Interviewer: How does a binder grip a site lined with acidic loops and offering little hydrophobic surface? That is the problem on GDP-mannose pyrophosphatase from Yersinia pestis bv. Antiqua.

The target sequence: MSVKIENIQCELLSKNWFKLHKYTFDLKTDEGTSVQQIREVYDRGNGATILLYNRQQGTVVLIEQFRMPTYVNGNASGMLLEACAGLLDNDSPEACIRREAMEETGYQVDKVQKLFEAYMSPGGVTELVYFFAAEYHPDQKITDEVGVEDEVIEVVELPFHDALAMVADGRIKDGKTIMLLQYAQIHFFPSSLTPQRC

The starting minibinder, of 87 residues: QLSPATRARQNKLRRFTANIIDDVFYYFLRRRFGKRGMSADHPDFPVTREEKDAMKAAFRERIEPGALMTFAQHREIFAEVVAEIRQ

In silico complex, binder last:
């Protein structure tokens, strides 16, 4: 199926830090569907995220911070455990994530591996997130001073398998972080339960 | 002021490549002048683009890529550069 989009009209609904628009448009399919649609579209820009992992220690580095949207929606503490992330602004995704890793975790990483890209909430939000991983070493942590202004960020180093258990029991609910931990389970932390021939 | 572990970390001799020097500059810039969720390119960032470019150039000029230096030395150089540019 292919679609033809026509008669796009755009109305600004709200602009503060980010922009909310109402789009009205005609959607036509090659199967004969013809319908006008109305969609609210929130534009907060694009982002990058990174999982810091250490295979020798069997650990990952995450951060914990307050997230107002989750507090409003049933997270009583408002605190989330997350992979390091930030907005691209005018940086390349790689430059952004090297900056964010140092700013939020104190780690200066040398090599970052691009993994994939994902739209995070395509039903209403424009955000495309670029996903990265980097193997970290303890001597790459050059500062314990993290965050800017009055930001409160706790850096959390934990065993990889504890992080997976937290996904399974719902203590980790951040989507990008779940995606990164599951990617790491496949690619960076081979199963110790591989059957032995004995 | 700093814990003993943090002081030891920041006083460790390291080699900083050109890209690492830029990362360190940006770290200090945002910690000194930034607000939560604000990039250095944000229109409300309290350092103009001209000042930022001048500070970055001055910071790079004082630091030889690959030289053995400490993170604490980079912080001191950043403070000098800010004082010179912002007067």
């Amino acid at each position: 199926m292919s679609v033809k989009i026509e008669n796009i009209q755009c109305e600004l609904l709200s602009k503060n830090w980010f922009k909310l628009h109402k789009y009205t448009f005609d959607l036509k399919t090659d199967e004969g569907t013809s319908v006008q649609q109305i969609r609210e579209v929130y534009d907060r820009g694009n982002g990058a995220t990174i999982l810091l992992y250490n295979r020798q220690q069997g650990t990952v580095v995450l951060i914990e911070q307050f997230r107002m949207p989750t507090y409003v929606n049933g997270n009583a503490s408002g605190m989330l455990l997350e992979a390091c992330a930030g907005l691209l602004d005018n940086d390349s995704p790689e430059a952004c994530i090297r900056r964010e890793a140092m700013e939020e975790t104190g780690y200066q990483v040398d090599k970052v591996q691009k993994l994939f890209e994902a739209y995070m909430s395509p039903g209403g939000v424009t955000e495309l997130v670029y996903f990265f991983a980097a193997e970290y070493h303890p001597d790459q942590k050059i500062t314990d001073e993290v965050g800017v202004e009055d930001e409160v960020i706790e850096v959390v180093e934990l065993p990889f398998h504890d992080a997976l258990a937290m996904v399974a029991d719902g203590r980790i609910k951040d989507g990008k972080t779940i995606m990164l931990l599951q990617y790491a389970q496949i690619h960076f932390f081979p199963s110790s339960l591989t059957p032995q021939r004995c | 002021q700093l814990s003993p572990a943090t002081r030891a970390r920041q006083n460790k001799l390291r080699r900083f490549t050109a890209n690492i020097i830029d990362d360190v500059f940006y770290y200090f810039l945002r910690r000194r002048f930034g607000k939560r969720g604000m990039s250095a390119d944000h229109p409300d960032f309290p350092v103009t683009r001209e000042e930022k470019d001048a500070m970055k150039a001055a910071f790079r000029e004082r630091i030889e890529p690959g030289a053995l230096m400490t993170f604490a030395q980079h912080r001191e150089i950043f403070a000098e550069v800010v004082a010179e540019i912002r007067q």

Designer: Every structure and binding effect here is computed, not measured. Each variant is compared with the baseline, the best design so far.

Interviewer: What about R9Q, N19W, D23W and R36N in the binder?

Designer: Arg9, Asp23 and Arg36 form salt bridges with target Asp144, Arg98 and Glu151, respectively, while Asn19 grazes Arg98. The combination is predicted to be strongly deleterious, with no reliable binding position. Losing those charge pairs is a plausible cause, but no single mutation can be blamed.

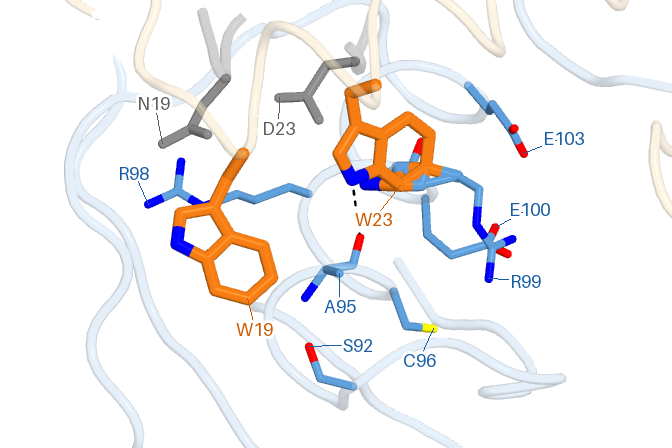
D23W and N19W near target Arg98 and Arg99, with old side chains gray, new ones orange and target residues blue. Here and below, any dashes link polar atoms that lie close in one sampled model; the text follows the consensus of the predictions, so the two can differ.

Interviewer: And F71A alone?

Designer: Phe71 rests against target Ile142 and Thr143. This variant is expected to be a weaker binder, and its placement is uncertain. Alanine is probably too small to cover that patch.

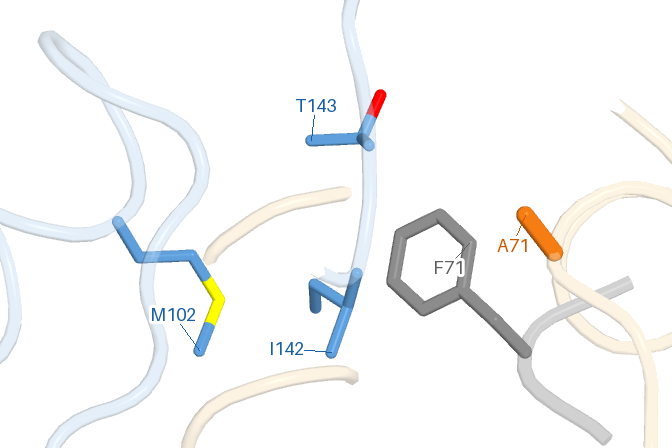
F71A beside target Met102, Ile142 and Thr143.

Interviewer: What does I20Q do?

Designer: Ile20, in the binder's second helix, lies against target Gln108. The mutation is predicted to be strongly beneficial and is carried forward. Gln20 keeps that packing and adds a backbone hydrogen bond with Gln108 and a hydrogen bond to target Asp110. An amide likely suits this polar edge better than a hydrocarbon.

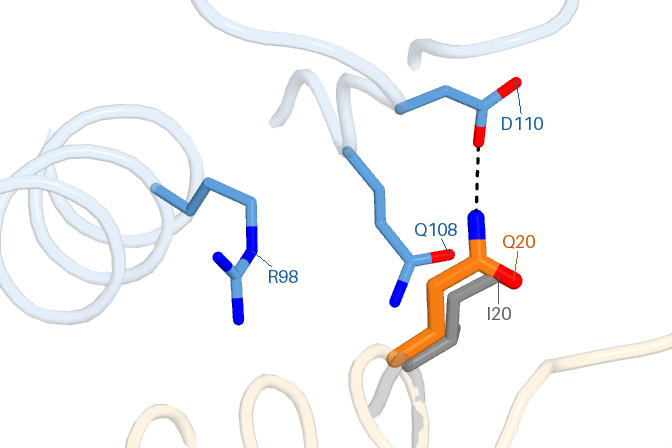
I20Q with target Arg98, Gln108 and Asp110.

Interviewer: How does R36S compare?

Designer: In this baseline, the binder's loop residue Arg36 touches target Glu151 and bonds through its backbone to Glu149. A stronger binder is expected, so Ser36 joins the baseline. Serine preserves both contacts and hydrogen-bonds to Glu151. A small residue may fit this loop more easily.

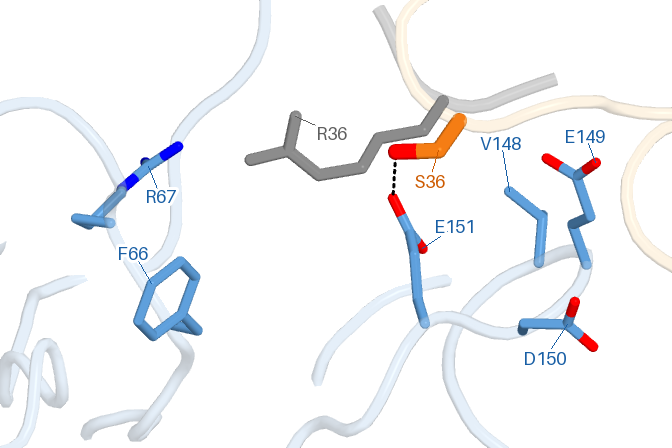
R36S beside target Glu149, Asp150 and Glu151.

Interviewer: Take T6D, D23E, H42S and E80A together.

Designer: Thr6 hydrogen-bonds to target Asp144, Asp23 meets target Arg98 and Arg99, and His42 touches target Trp17. Binder Glu80 has no lasting contact. The set is predicted to be neutral and is not kept. Asp6 bonds to the backbone of Asp144, though near like charges. Glu23 retains the Arg98 salt bridge and reaches target Gln108, while Ser42 loses Trp17. Gains and losses may cancel.

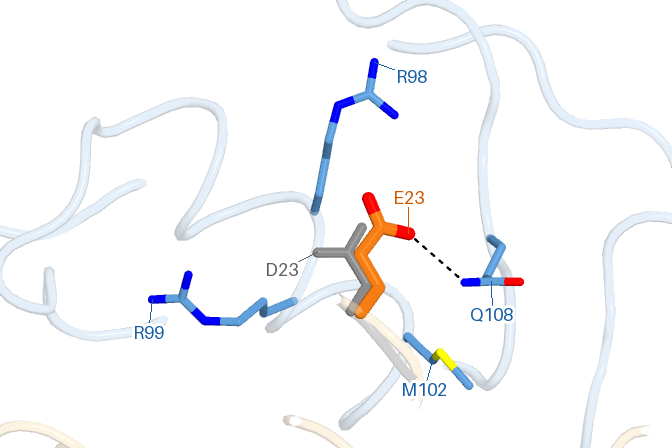
D23E among target Arg98, Arg99 and Gln108.

Interviewer: What follows from R9D, F16T, Q20N and R31H?

Designer: Arg9 and Arg31 pair with target Asp144 and Glu145, while Phe16 and Gln20 touch target Gln108. The result is expected to be a much weaker binder. Asn20 still holds Gln108 and His31 bonds to the target backbone, but Thr16 loses contact and both salt bridges disappear. Removing positive charge beside an acidic loop probably contributes.

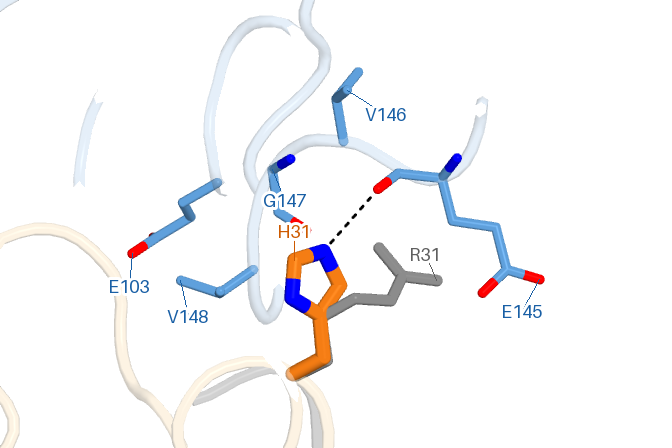
R31H near target Glu103, Glu145 and Gly147.

Interviewer: And F16K, V24N, S36P and F71H?

Designer: Phe16 touches target Gln108, Val24 and Phe71 share target Met102, and Ser36 bonds to target Glu149 and Glu151. These mutations are predicted to be strongly deleterious, leaving no dependable model of the complex. Polar replacements may spoil the hydrophobic packing, and proline may distort the binder's loop.

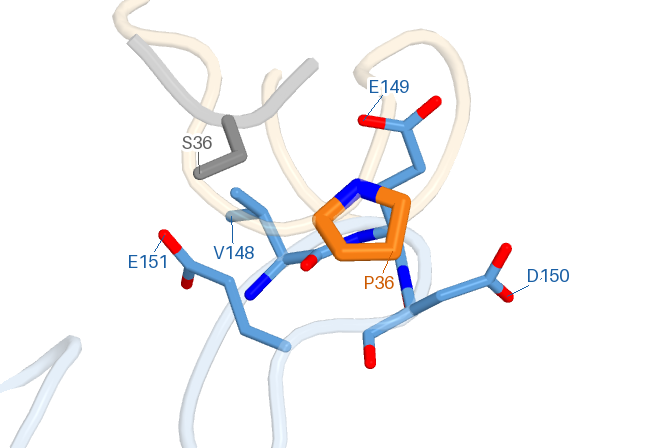
S36P, overlaid on the baseline's pose, near target Glu149 and Glu151.

Interviewer: How about T6D, Q10H, F16L and S36A?

Designer: Thr6 bonds to target Asp144, and Gln10 to target Thr143 and Glu145. Phe16 and Ser36 have the contacts just described. This set is predicted to be beneficial, and all four mutations enter the baseline. Asp6 and His10 both lie against Thr143, bonding to the Asp144 backbone and Thr143, respectively. Leu16 only brushes Gln108, and Ala36 keeps the backbone bond to Glu149. Closer packing by the binder's first helix might help, but other contacts vanish, so the cause is unclear.

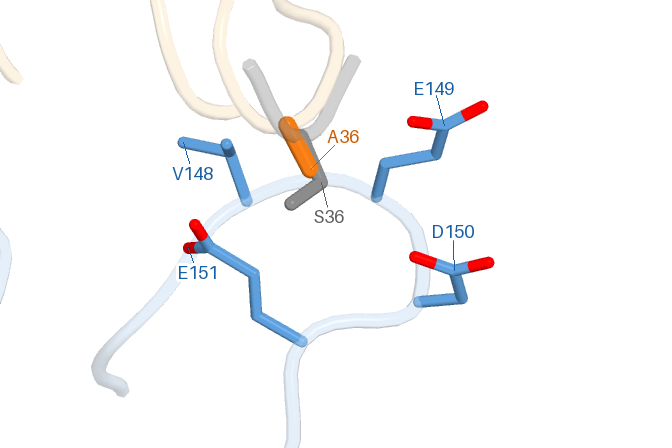
S36A beside target Glu149 and Glu151.

Interviewer: What happens with R14Y?

Designer: Arg14, in a binder loop, touches target Ile142 and hydrogen-bonds to the backbone of Asp139. With tyrosine, a weaker binder is expected. The packing survives but that bond does not, suggesting that arginine's reach as a donor matters.

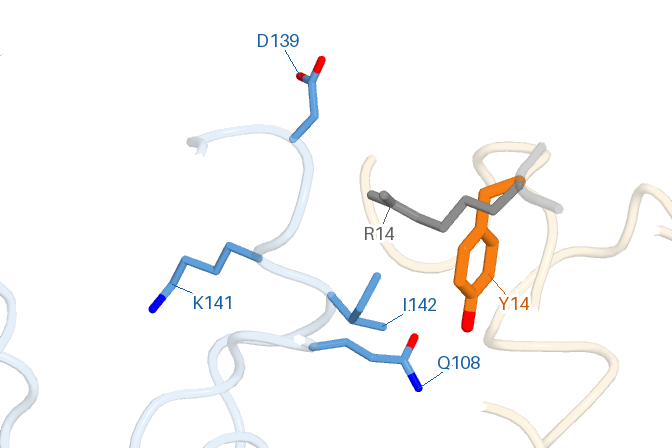
R14Y near target Asp139 and Ile142.

Interviewer: And Q20E?

Designer: Gln20 bonds to target Gln108 and Asp110. Glutamate is predicted to be deleterious. It keeps the Gln108 contacts but replaces a hydrogen-bond donor with a negative charge beside Asp110, which probably repels it.

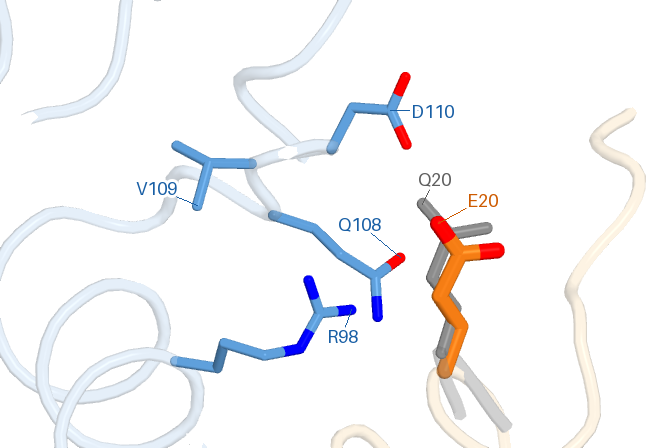
Q20E with target Gln108 and Asp110.

Interviewer: Consider R14M, R30D, A36S and D41L.

Designer: Arg14 bonds to target Asp139, Arg30 pairs with target Glu103, Ala36 holds target Glu149, and Asp41 bonds to target Asn90. This variant is expected to be a much weaker binder. Met14 loses the hydrogen bond, Asp30 faces a like charge, Ser36 disengages, and Leu41 moves to target Glu149 and Asp150. The charge reversal is a likely contributor, though it is not isolated.

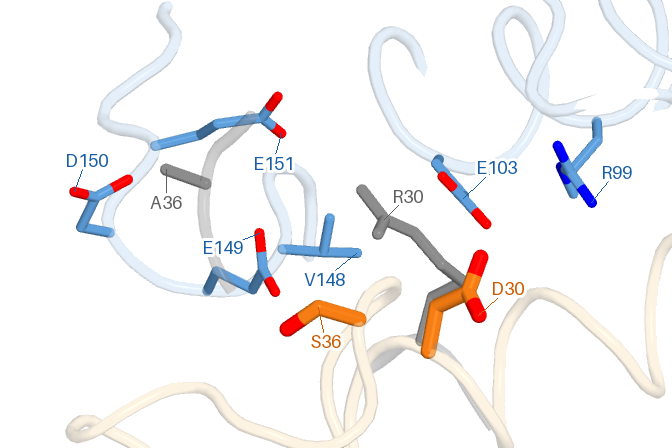
R30D and A36S with target Glu103, Val148 and Glu149.

Interviewer: What of R14H, S39E, D41E and F71M?

Designer: Arg14 and Phe71 both touch target Ile142, Ser39 skims target Asp89, and Asp41 bonds to target Asn90. Together the mutations are predicted to be strongly deleterious, and the binder cannot be placed with confidence. The single mutations at binder positions 14 and 71 make those sites suspects, but the others may matter too.

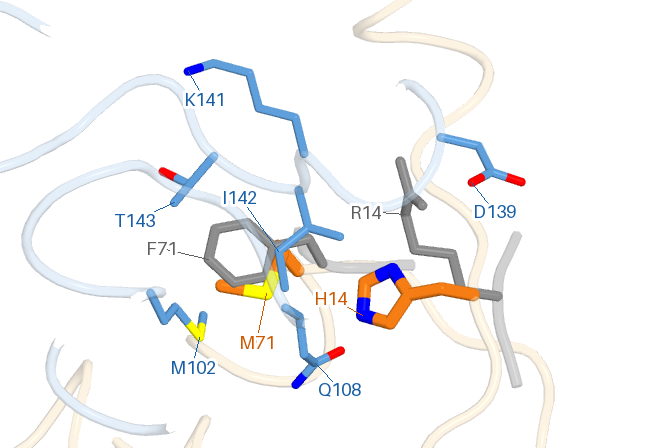
F71M and R14H around target Met102, Asp139 and Ile142.

Interviewer: How do D6H, L16V, R30K and K35Y fare?

Designer: Asp6 bonds to the target's Asp144 backbone, Leu16 grazes target Gln108, Arg30 pairs with target Glu103, and Lys35 touches target Glu149. A much weaker binder is expected. Lys30 keeps its salt bridge, Val16 stays marginal and Tyr35 adds target Trp17, but His6 lacks the backbone bond. Binder Val24, Arg31 and Ala36 also lose interactions, so the cost may be spread across the interface.

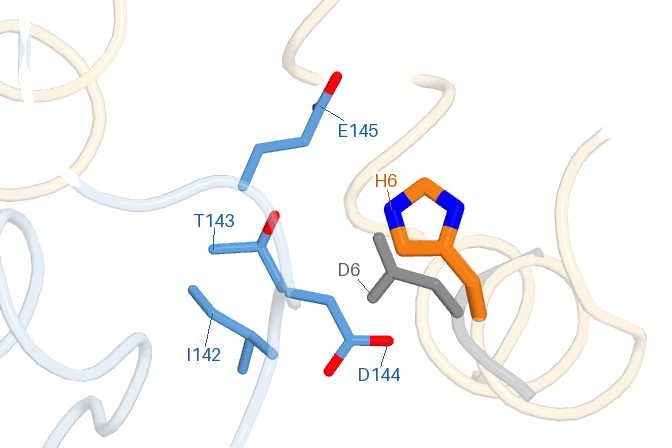
D6H beside target Thr143, Asp144 and Glu145.

Interviewer: And H10Q, L16F, Q20I and V24N?

Designer: The outgoing residues meet target Thr143, Gln108, Asp110 and Met102, respectively. This combination is predicted to be strongly deleterious and yields no trustworthy arrangement. It undoes I20Q and puts an amide where valine meets methionine, either of which could contribute.

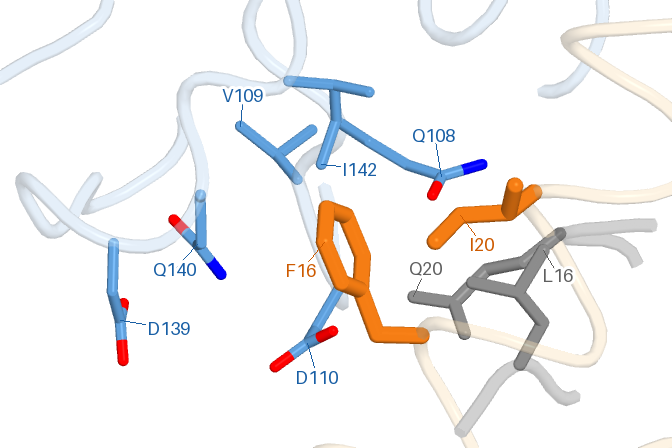
Q20I and L16F, overlaid on the baseline's pose, near target Gln108 and Asp110.

Interviewer: What about Q20T alone?

Designer: Gln20 lies along target Gln108 and extends to Asp110. The threonine variant is expected to be a much weaker binder. Thr20 retains Gln108 but appears too short to reach Asp110. Binder Asp23 also loses packing and Arg31 its salt bridge, which suggests that the helix shifts.

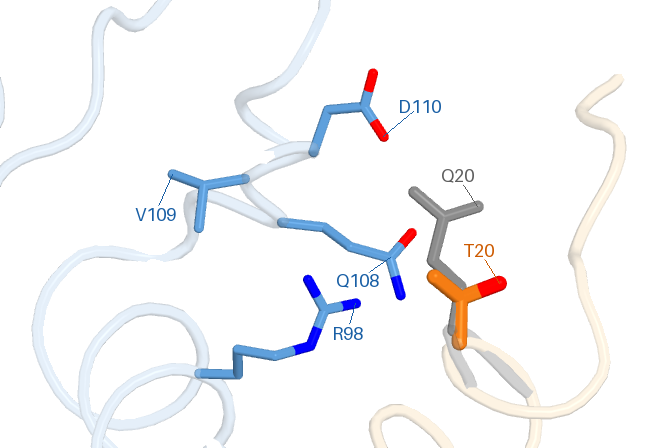
Q20T with target Arg98, Gln108 and Asp110.

Interviewer: And Q20R, Y27N, R31S and A36V?

Designer: Gln20 bonds to target Asp110, and Tyr27 covers target Met102, Glu103 and Thr143. Arg31 grips the target loop from Glu145 to Gly147, and Ala36 touches target Glu151. The set is predicted to be strongly deleterious, with the binding geometry unresolved. Shortening Tyr27 and Arg31 plausibly removes central support, though the effects cannot be separated.

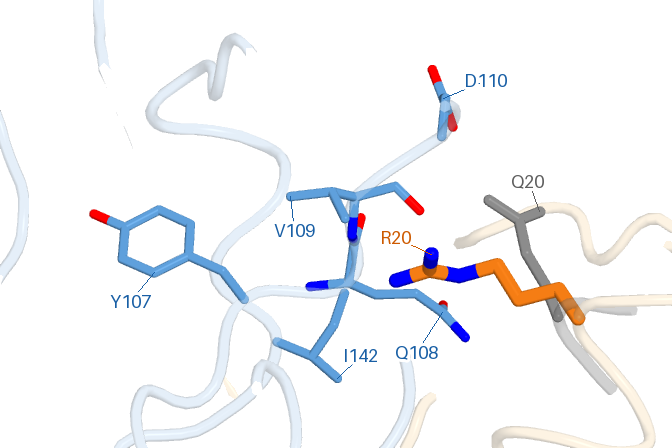
Q20R, overlaid on the baseline's pose, near target Gln108 and Asp110.

Interviewer: Which design ranks best overall?

Designer: The one carrying T6D, Q10H, F16L, I20Q and R36A relative to the start. It is expected to be a much stronger binder than the starting design, and its interface is modelled with confidence.

Its sequence: QLSPADRARHNKLRRLTANQIDDVFYYFLRRRFGKAGMSADHPDFPVTREEKDAMKAAFRERIEPGALMTFAQHREIFAEVVAEIRQ

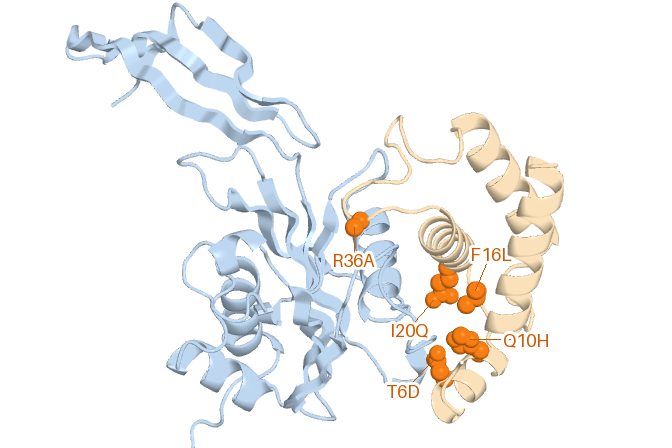
The final complex, with the target pale blue, the binder pale orange and side chains that differ from the start as orange spheres.

Interviewer: So what does this target want from a binder?

Designer: The clearest preferences come from single mutations. The predictions favor glutamine at binder position 20, a neutral donor long enough to reach target Asp110. They also favor Arg14 against the target's Asp139 backbone, Phe71 over target Met102, Ile142 and Thr143, and a small residue at 36.

The modelled contacts and combined mutations suggest the rest. Binder Val24 and Tyr27 complete the hydrophobic center. Arg9, Arg30 and Arg31 pair with target Asp144, Glu103 and Glu145, while binder Asp23 answers target Arg98 and Arg99. The predictions argue against removing those charge pairs, shrinking the central side chains or making them more polar, and placing an acidic or beta-branched residue at position 20.